Q: The target is the Gll3466 protein from the Terrabacteria group: MASPDENKAVVRRFYEEAYNQKREAVLDEIISPDYLDKGHNPPGQGIEGARQDLKGILAAFEPVHFAIEQLIAEGDTVAVRWTGSGVQVGEFGGMPATGQPVEFSGMSFYRLADGKLVETRNAVNL

The starting antibody Fv, numbered sequentially along its heavy (H:) and light (L:) chains, is: VH: EVQLQQSGAELVRAGSSVKMSCKASGYTFTSGNINWVKQRPGQGLEWIGYIDSNNGDTKYNEKFKGKTTLTVDKSSSTAYMQLRSLTSEDSAVYFCARTPKGNPIGLFGYWGQGTTLTVSS VL: DIQMTQTTSSLSASLGDRVTISCRASQDIKSFLNWYQQKPDGTVSLLIYYANRLYSGVPSRFSGSGSGTDYSLTISNLEQEDIATYFCQQNLRGPLTFGGGTKLEIK

A: Every structure here, and every verdict on binding, is computed rather than measured.

Q: H:D57Y/H:I105L would impair recognition of the target. True?

A: Not true; predicted recognition improves. In CDR-H2, H:D57 forms a salt bridge with the target's K55. Tyrosine instead packs against R51 and K55 and hydrogen-bonds to E48 and R51. In CDR-H3, H:L105 keeps isoleucine's backbone hydrogen bond to Q45 and its packing on E48 and Q52. Tyrosine's broader contact probably explains the gain, though neither mutation is tested alone. This candidate becomes the parent sequence.

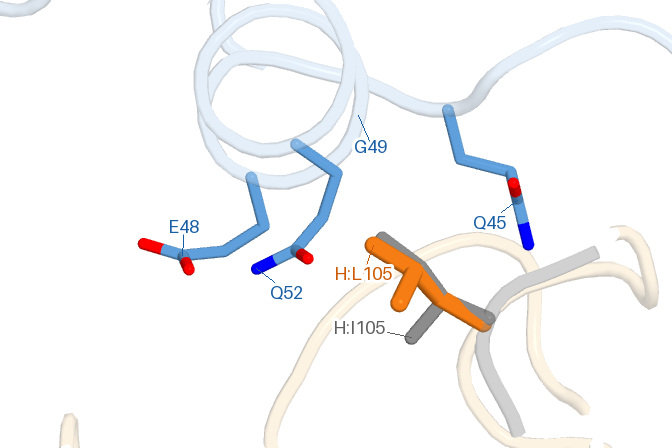
H:I105L is shown with target Q45, E48, G49 and Q52, the old side chain gray, the new one orange and the target's residues blue. These views use one predicted model apiece and draw its polar contacts as dashes; the text follows the consensus of the predictions, so the two can differ.

Q: How does L:Y50R/L:L92G compare with the parent sequence in affinity?

A: It is predicted to fall far short, with no reliable bound structure. L:Y50 in CDR-L2 rests against the target's P42 and P43, while L:L92 only grazes L36 and Q45. Proline rings pair well with aromatics, so a flexible, charged arginine may suit them poorly. Glycine could also loosen CDR-L3.

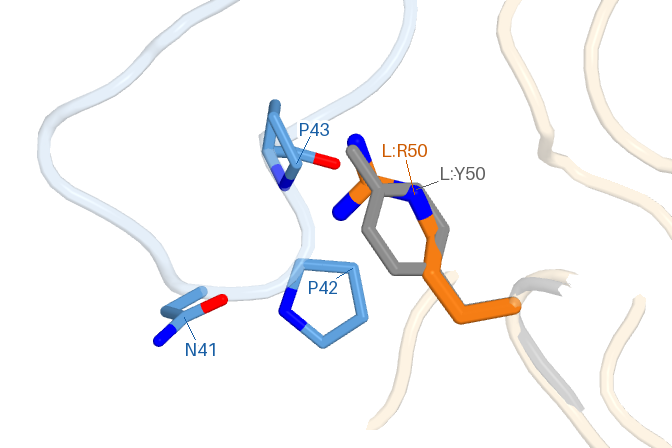
L:Y50R is overlaid on the parent pose beside target N41, P42 and P43.

Q: Does H:Y50D/H:Y57F retain, exceed or fall short of the parent's binding?

A: It falls short in the prediction. Both tyrosines hydrogen-bond to the target's E48, and neither replacement keeps a stable contact. Phenylalanine lacks the hydroxyl, and aspartate is short and may be repelled by E48.

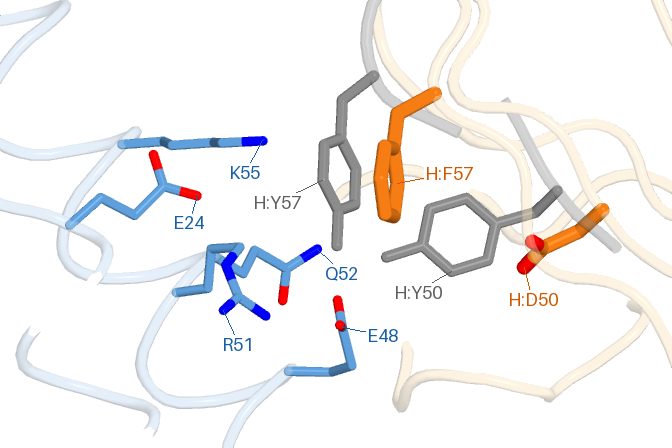
H:Y57F and H:Y50D are shown with target E24, E48, R51, Q52 and K55.

Q: Does L:Y49W/L:Y50H improve binding?

A: No, predicted binding is much worse, and the pose is uncertain. Framework residue L:Y49 lies against the target's P42, and L:Y50 against P42 and P43. Tryptophan is bulkier and histidine smaller and more polar, so ring size and shape may matter here.

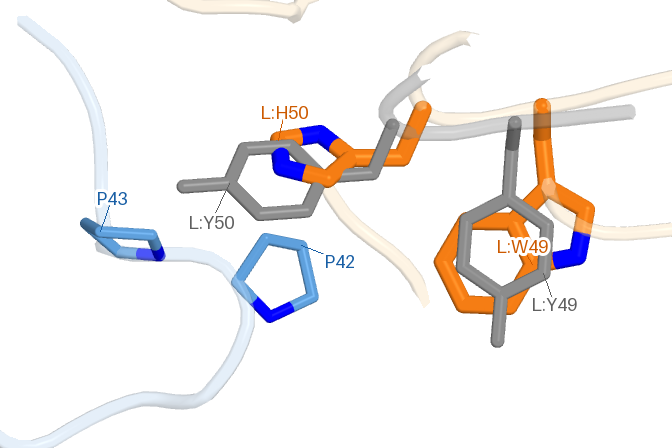
L:Y50H and L:Y49W are shown with target P42 and P43.

Q: Does H:N55D/H:P104Y lose or gain affinity?

A: It loses predicted affinity. Position H:55 goes from brushing the target's K55 to forming a salt bridge with it, H:Y104 packs on P42 as proline does, and H:N103 gains a hydrogen bond to D53. These contacts do not explain the loss; perhaps proline helps hold CDR-H3 in shape.

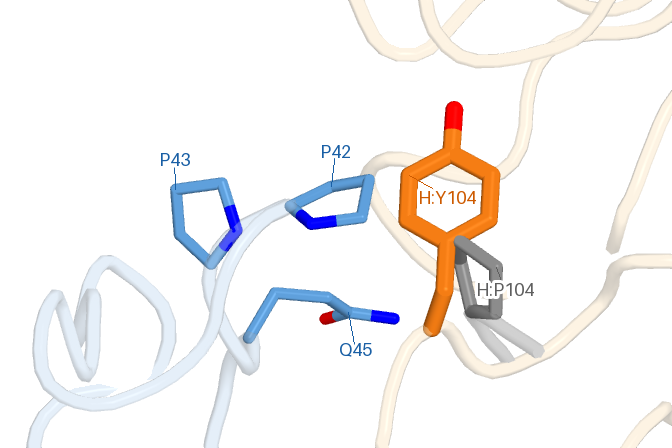
H:P104Y is shown with target P42, P43 and Q45.

Q: Is H:Y50F/H:N55T/L:F32M/L:R93G expected to enhance or reduce affinity?

A: It is expected to reduce it sharply, and no dependable pose emerges. H:N55 has little contact to lose. The other mutations remove H:Y50's hydroxyl, which bonds to the target's E48, L:F32's ring, which lies against L36, P43 and Q45, and L:R93's salt bridge to D34. Their effects cannot be separated.

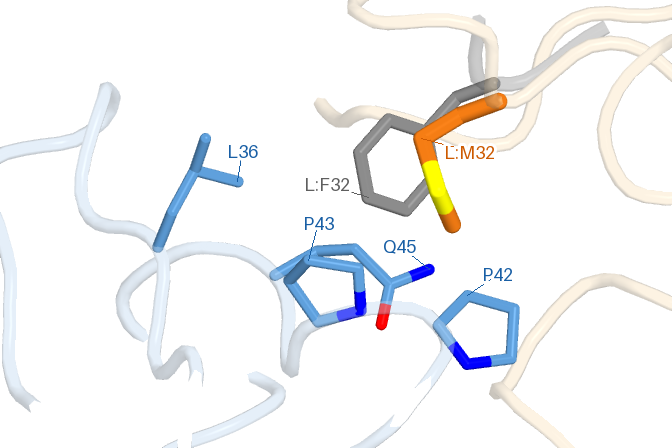
L:F32M is overlaid on the parent pose beside target L36, P42, P43 and Q45.

Q: H:N55D/H:Y57W/L:F32I/L:R53F would impair recognition. True?

A: True, predicted recognition is badly impaired, leaving the binding mode unresolved. Aspartate could pair with the target's K55, but tryptophan lacks the hydroxyl H:Y57 offers E48 and R51. Isoleucine replaces L:F32's flat ring with a branched chain, and phenylalanine cannot reproduce L:R53's hydrogen bond to N41. Any of these might contribute.

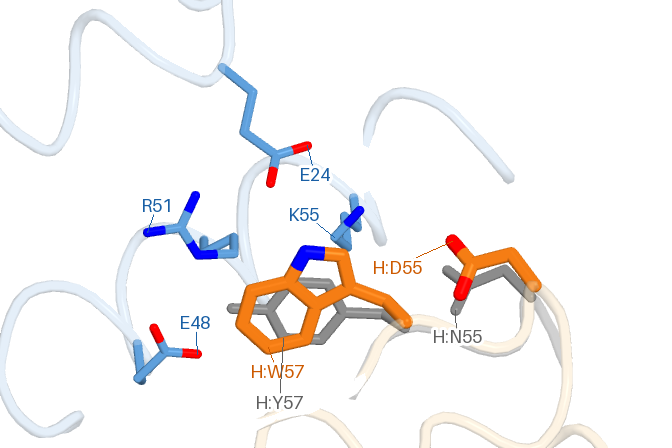
H:Y57W and H:N55D are overlaid on the parent pose beside target E24, E48, R51 and K55.

Q: How does H:N55D/H:K59P/H:K101Y/L:R93N compare with the parent sequence?

A: It is predicted to outperform it. Position H:101 trades a salt bridge with the target's E91 for packing on helical K55, G56 and A59, where the small glycine and alanine plausibly leave room for a ring. H:D55 pairs with K55, though it sits near the like-charged E24. H:P59 gives up lysine's packing on E48, and L:N93 loses the D34 salt bridge, only skimming Q45.

The pose also shifts. H:N33 now hydrogen-bonds to Q52 and L:L92 packs on Q45, while H:L105 and L:N91 lose their backbone hydrogen bonds to Q45. The credit belongs to the combination, which becomes the parent sequence.

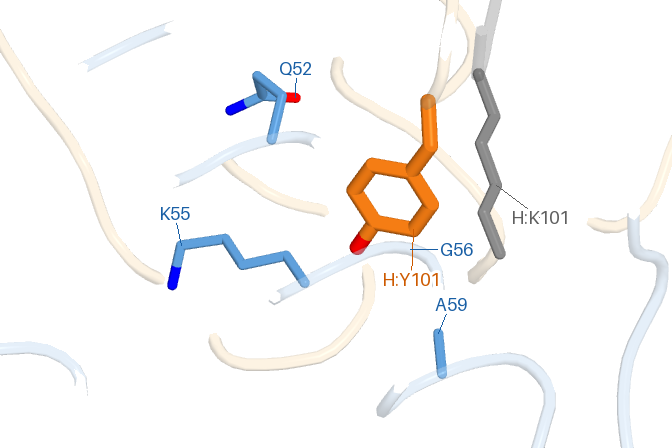
H:K101Y is shown with target Q52, K55, G56 and A59, the previous binder overlaid on the new pose.

Q: Does H:Y50N/H:D55E retain, exceed or fall short of the parent's binding?

A: It falls far short in the prediction. H:E55 keeps the salt bridge to the target's K55 and remains near E24. Asparagine, probably too short, loses H:Y50's hydrogen bonds to E48 and Q52, and H:Y57 lets go of E48 and R51. New contacts from H:D52 to K55, H:G102 to Q52 and H:L107 to P42 apparently do not compensate.

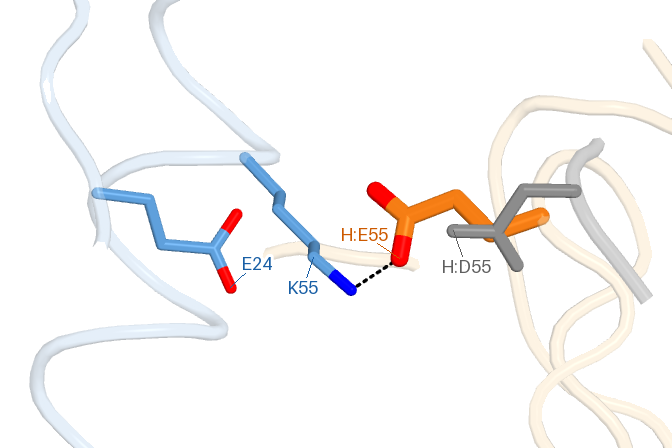
H:D55E is shown with target E24 and K55, the parent binder overlaid on the new pose.

Q: Does H:Y101N/H:L105E improve binding?

A: No, predicted binding is far weaker, with no trustworthy placement. Asparagine offers less surface than H:Y101 to the target's K55, G56 and A59. Glutamate puts a negative charge where leucine packs on E48 and Q52, inviting repulsion from E48.

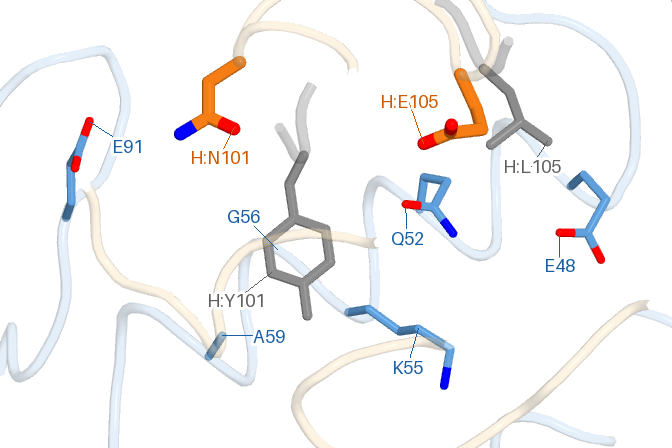
H:Y101N and H:L105E are overlaid on the parent pose beside target E48, Q52, K55, G56, A59 and E91.

Q: Does H:Y57V/H:Y101R/L:Y49W/L:L92G lose or gain affinity?

A: It loses a great deal of predicted affinity, and the model cannot place it confidently. Valine lacks H:Y57's reach and hydroxyl, and arginine brings positive charge near the target's K55. Tryptophan alters the ring against P42, while glycine removes the side chain touching Q45. No single cause stands out.

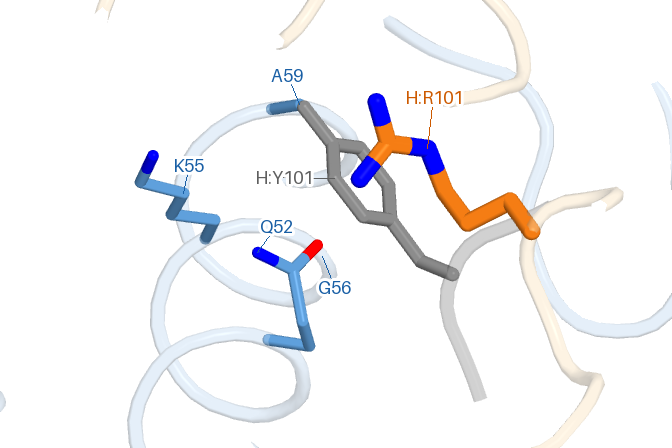
H:Y101R is shown with target Q52, K55, G56 and A59.

Q: Is H:Y50R/H:Y101S/L:Y49H/L:R53L expected to enhance or reduce affinity?

A: It is expected to reduce it greatly, again without a credible pose. Arginine at H:50 might pair with the target's E48, but any benefit is hidden. Serine removes the ring covering G56 and A59, histidine shrinks the one against P42, and leucine's side chain cannot hydrogen-bond to N41.

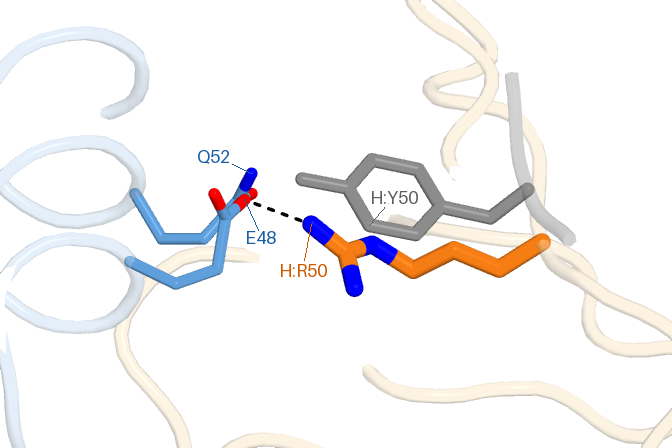
H:Y50R is shown with target E48 and Q52.

Q: H:Y101E/L:N93S would impair recognition. True?

A: True, predicted recognition drops steeply, and the pose is unsettled. L:N93 hardly reaches the target's Q45, so losing H:Y101's packing is the likelier cause. Glutamate could attract K55, but would cover G56 and A59 poorly and might be repelled by E91.

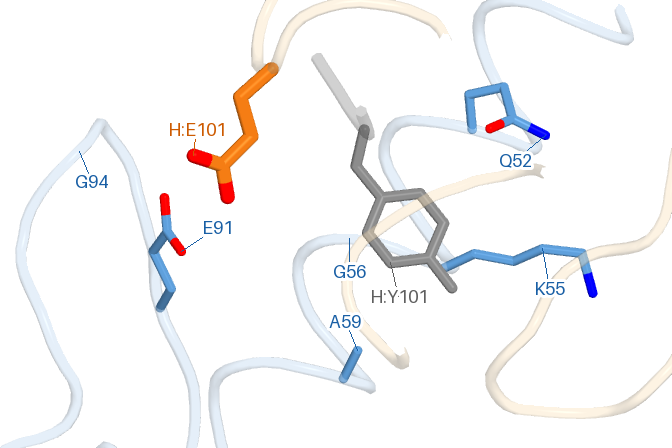
H:Y101E is overlaid on the parent pose beside target Q52, K55, G56, A59, E91 and G94.

Q: How does H:Y50A/H:Y101P compare with the parent sequence?

A: Its predicted affinity is far lower, with no convincing complex. Alanine cannot make H:Y50's hydrogen bonds to the target's E48 and Q52. Proline lacks tyrosine's reach across K55, G56 and A59 and may distort CDR-H3.

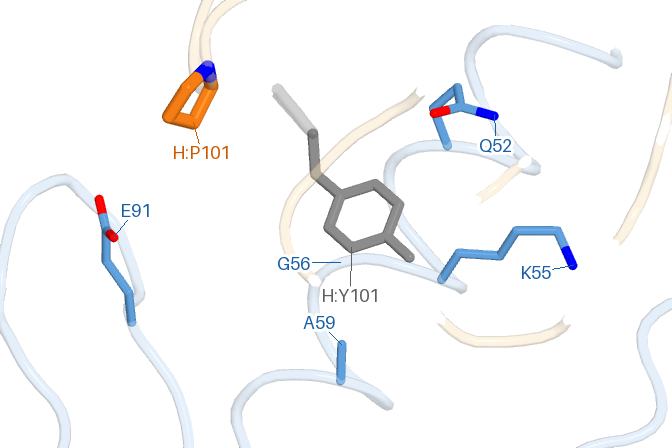
H:Y101P is overlaid on the parent pose beside target Q52, K55, G56, A59 and E91.

Q: Which design is best overall?

A: The one carrying H:N55D/H:D57Y/H:K59P/H:K101Y/H:I105L/L:R93N. It is predicted to bind better than the start, and its interface is modelled with moderate confidence: VH: EVQLQQSGAELVRAGSSVKMSCKASGYTFTSGNINWVKQRPGQGLEWIGYIDSNDGYTPYNEKFKGKTTLTVDKSSSTAYMQLRSLTSEDSAVYFCARTPYGNPLGLFGYWGQGTTLTVSS VL: DIQMTQTTSSLSASLGDRVTISCRASQDIKSFLNWYQQKPDGTVSLLIYYANRLYSGVPSRFSGSGSGTDYSLTISNLEQEDIATYFCQQNLNGPLTFGGGTKLEIK

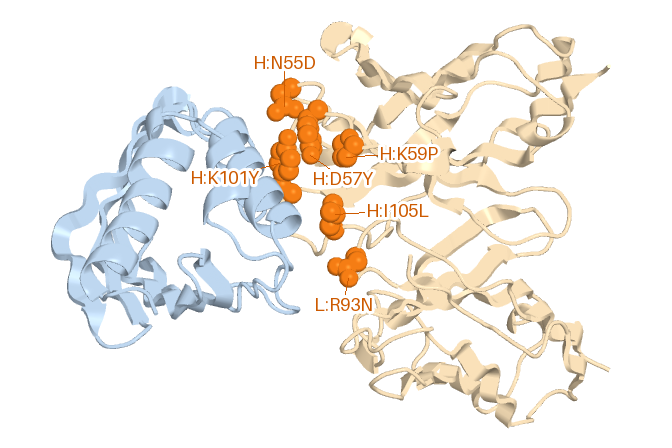
The final complex has the target in pale blue and the binder in pale orange, with side chains that differ from the start as orange spheres.

Q: What does this target want from a binder?

A: The predictions favor tyrosines along the target's helix from E48 to A59: H:Y50 and H:Y57 to hydrogen-bond with E48, R51 and Q52, and H:Y101 to cover K55, G56 and A59. Leucine at H:105 adds packing. Aspartate at H:55 pairs with K55, but appears in both better and worse candidates.

On the target's loops, they favor H:P104, L:Y49 and L:Y50 around P42 and P43, L:F32 and L:L92 against Q45, and a hydrogen-bond donor at L:53 for N41. Salt bridges to E91 and D34 appear dispensable.

They argue against shrinking, charging or swapping the interface aromatics, and against an acid at H:50 or H:105 near E48. Because every candidate combines mutations, these preferences remain inferences.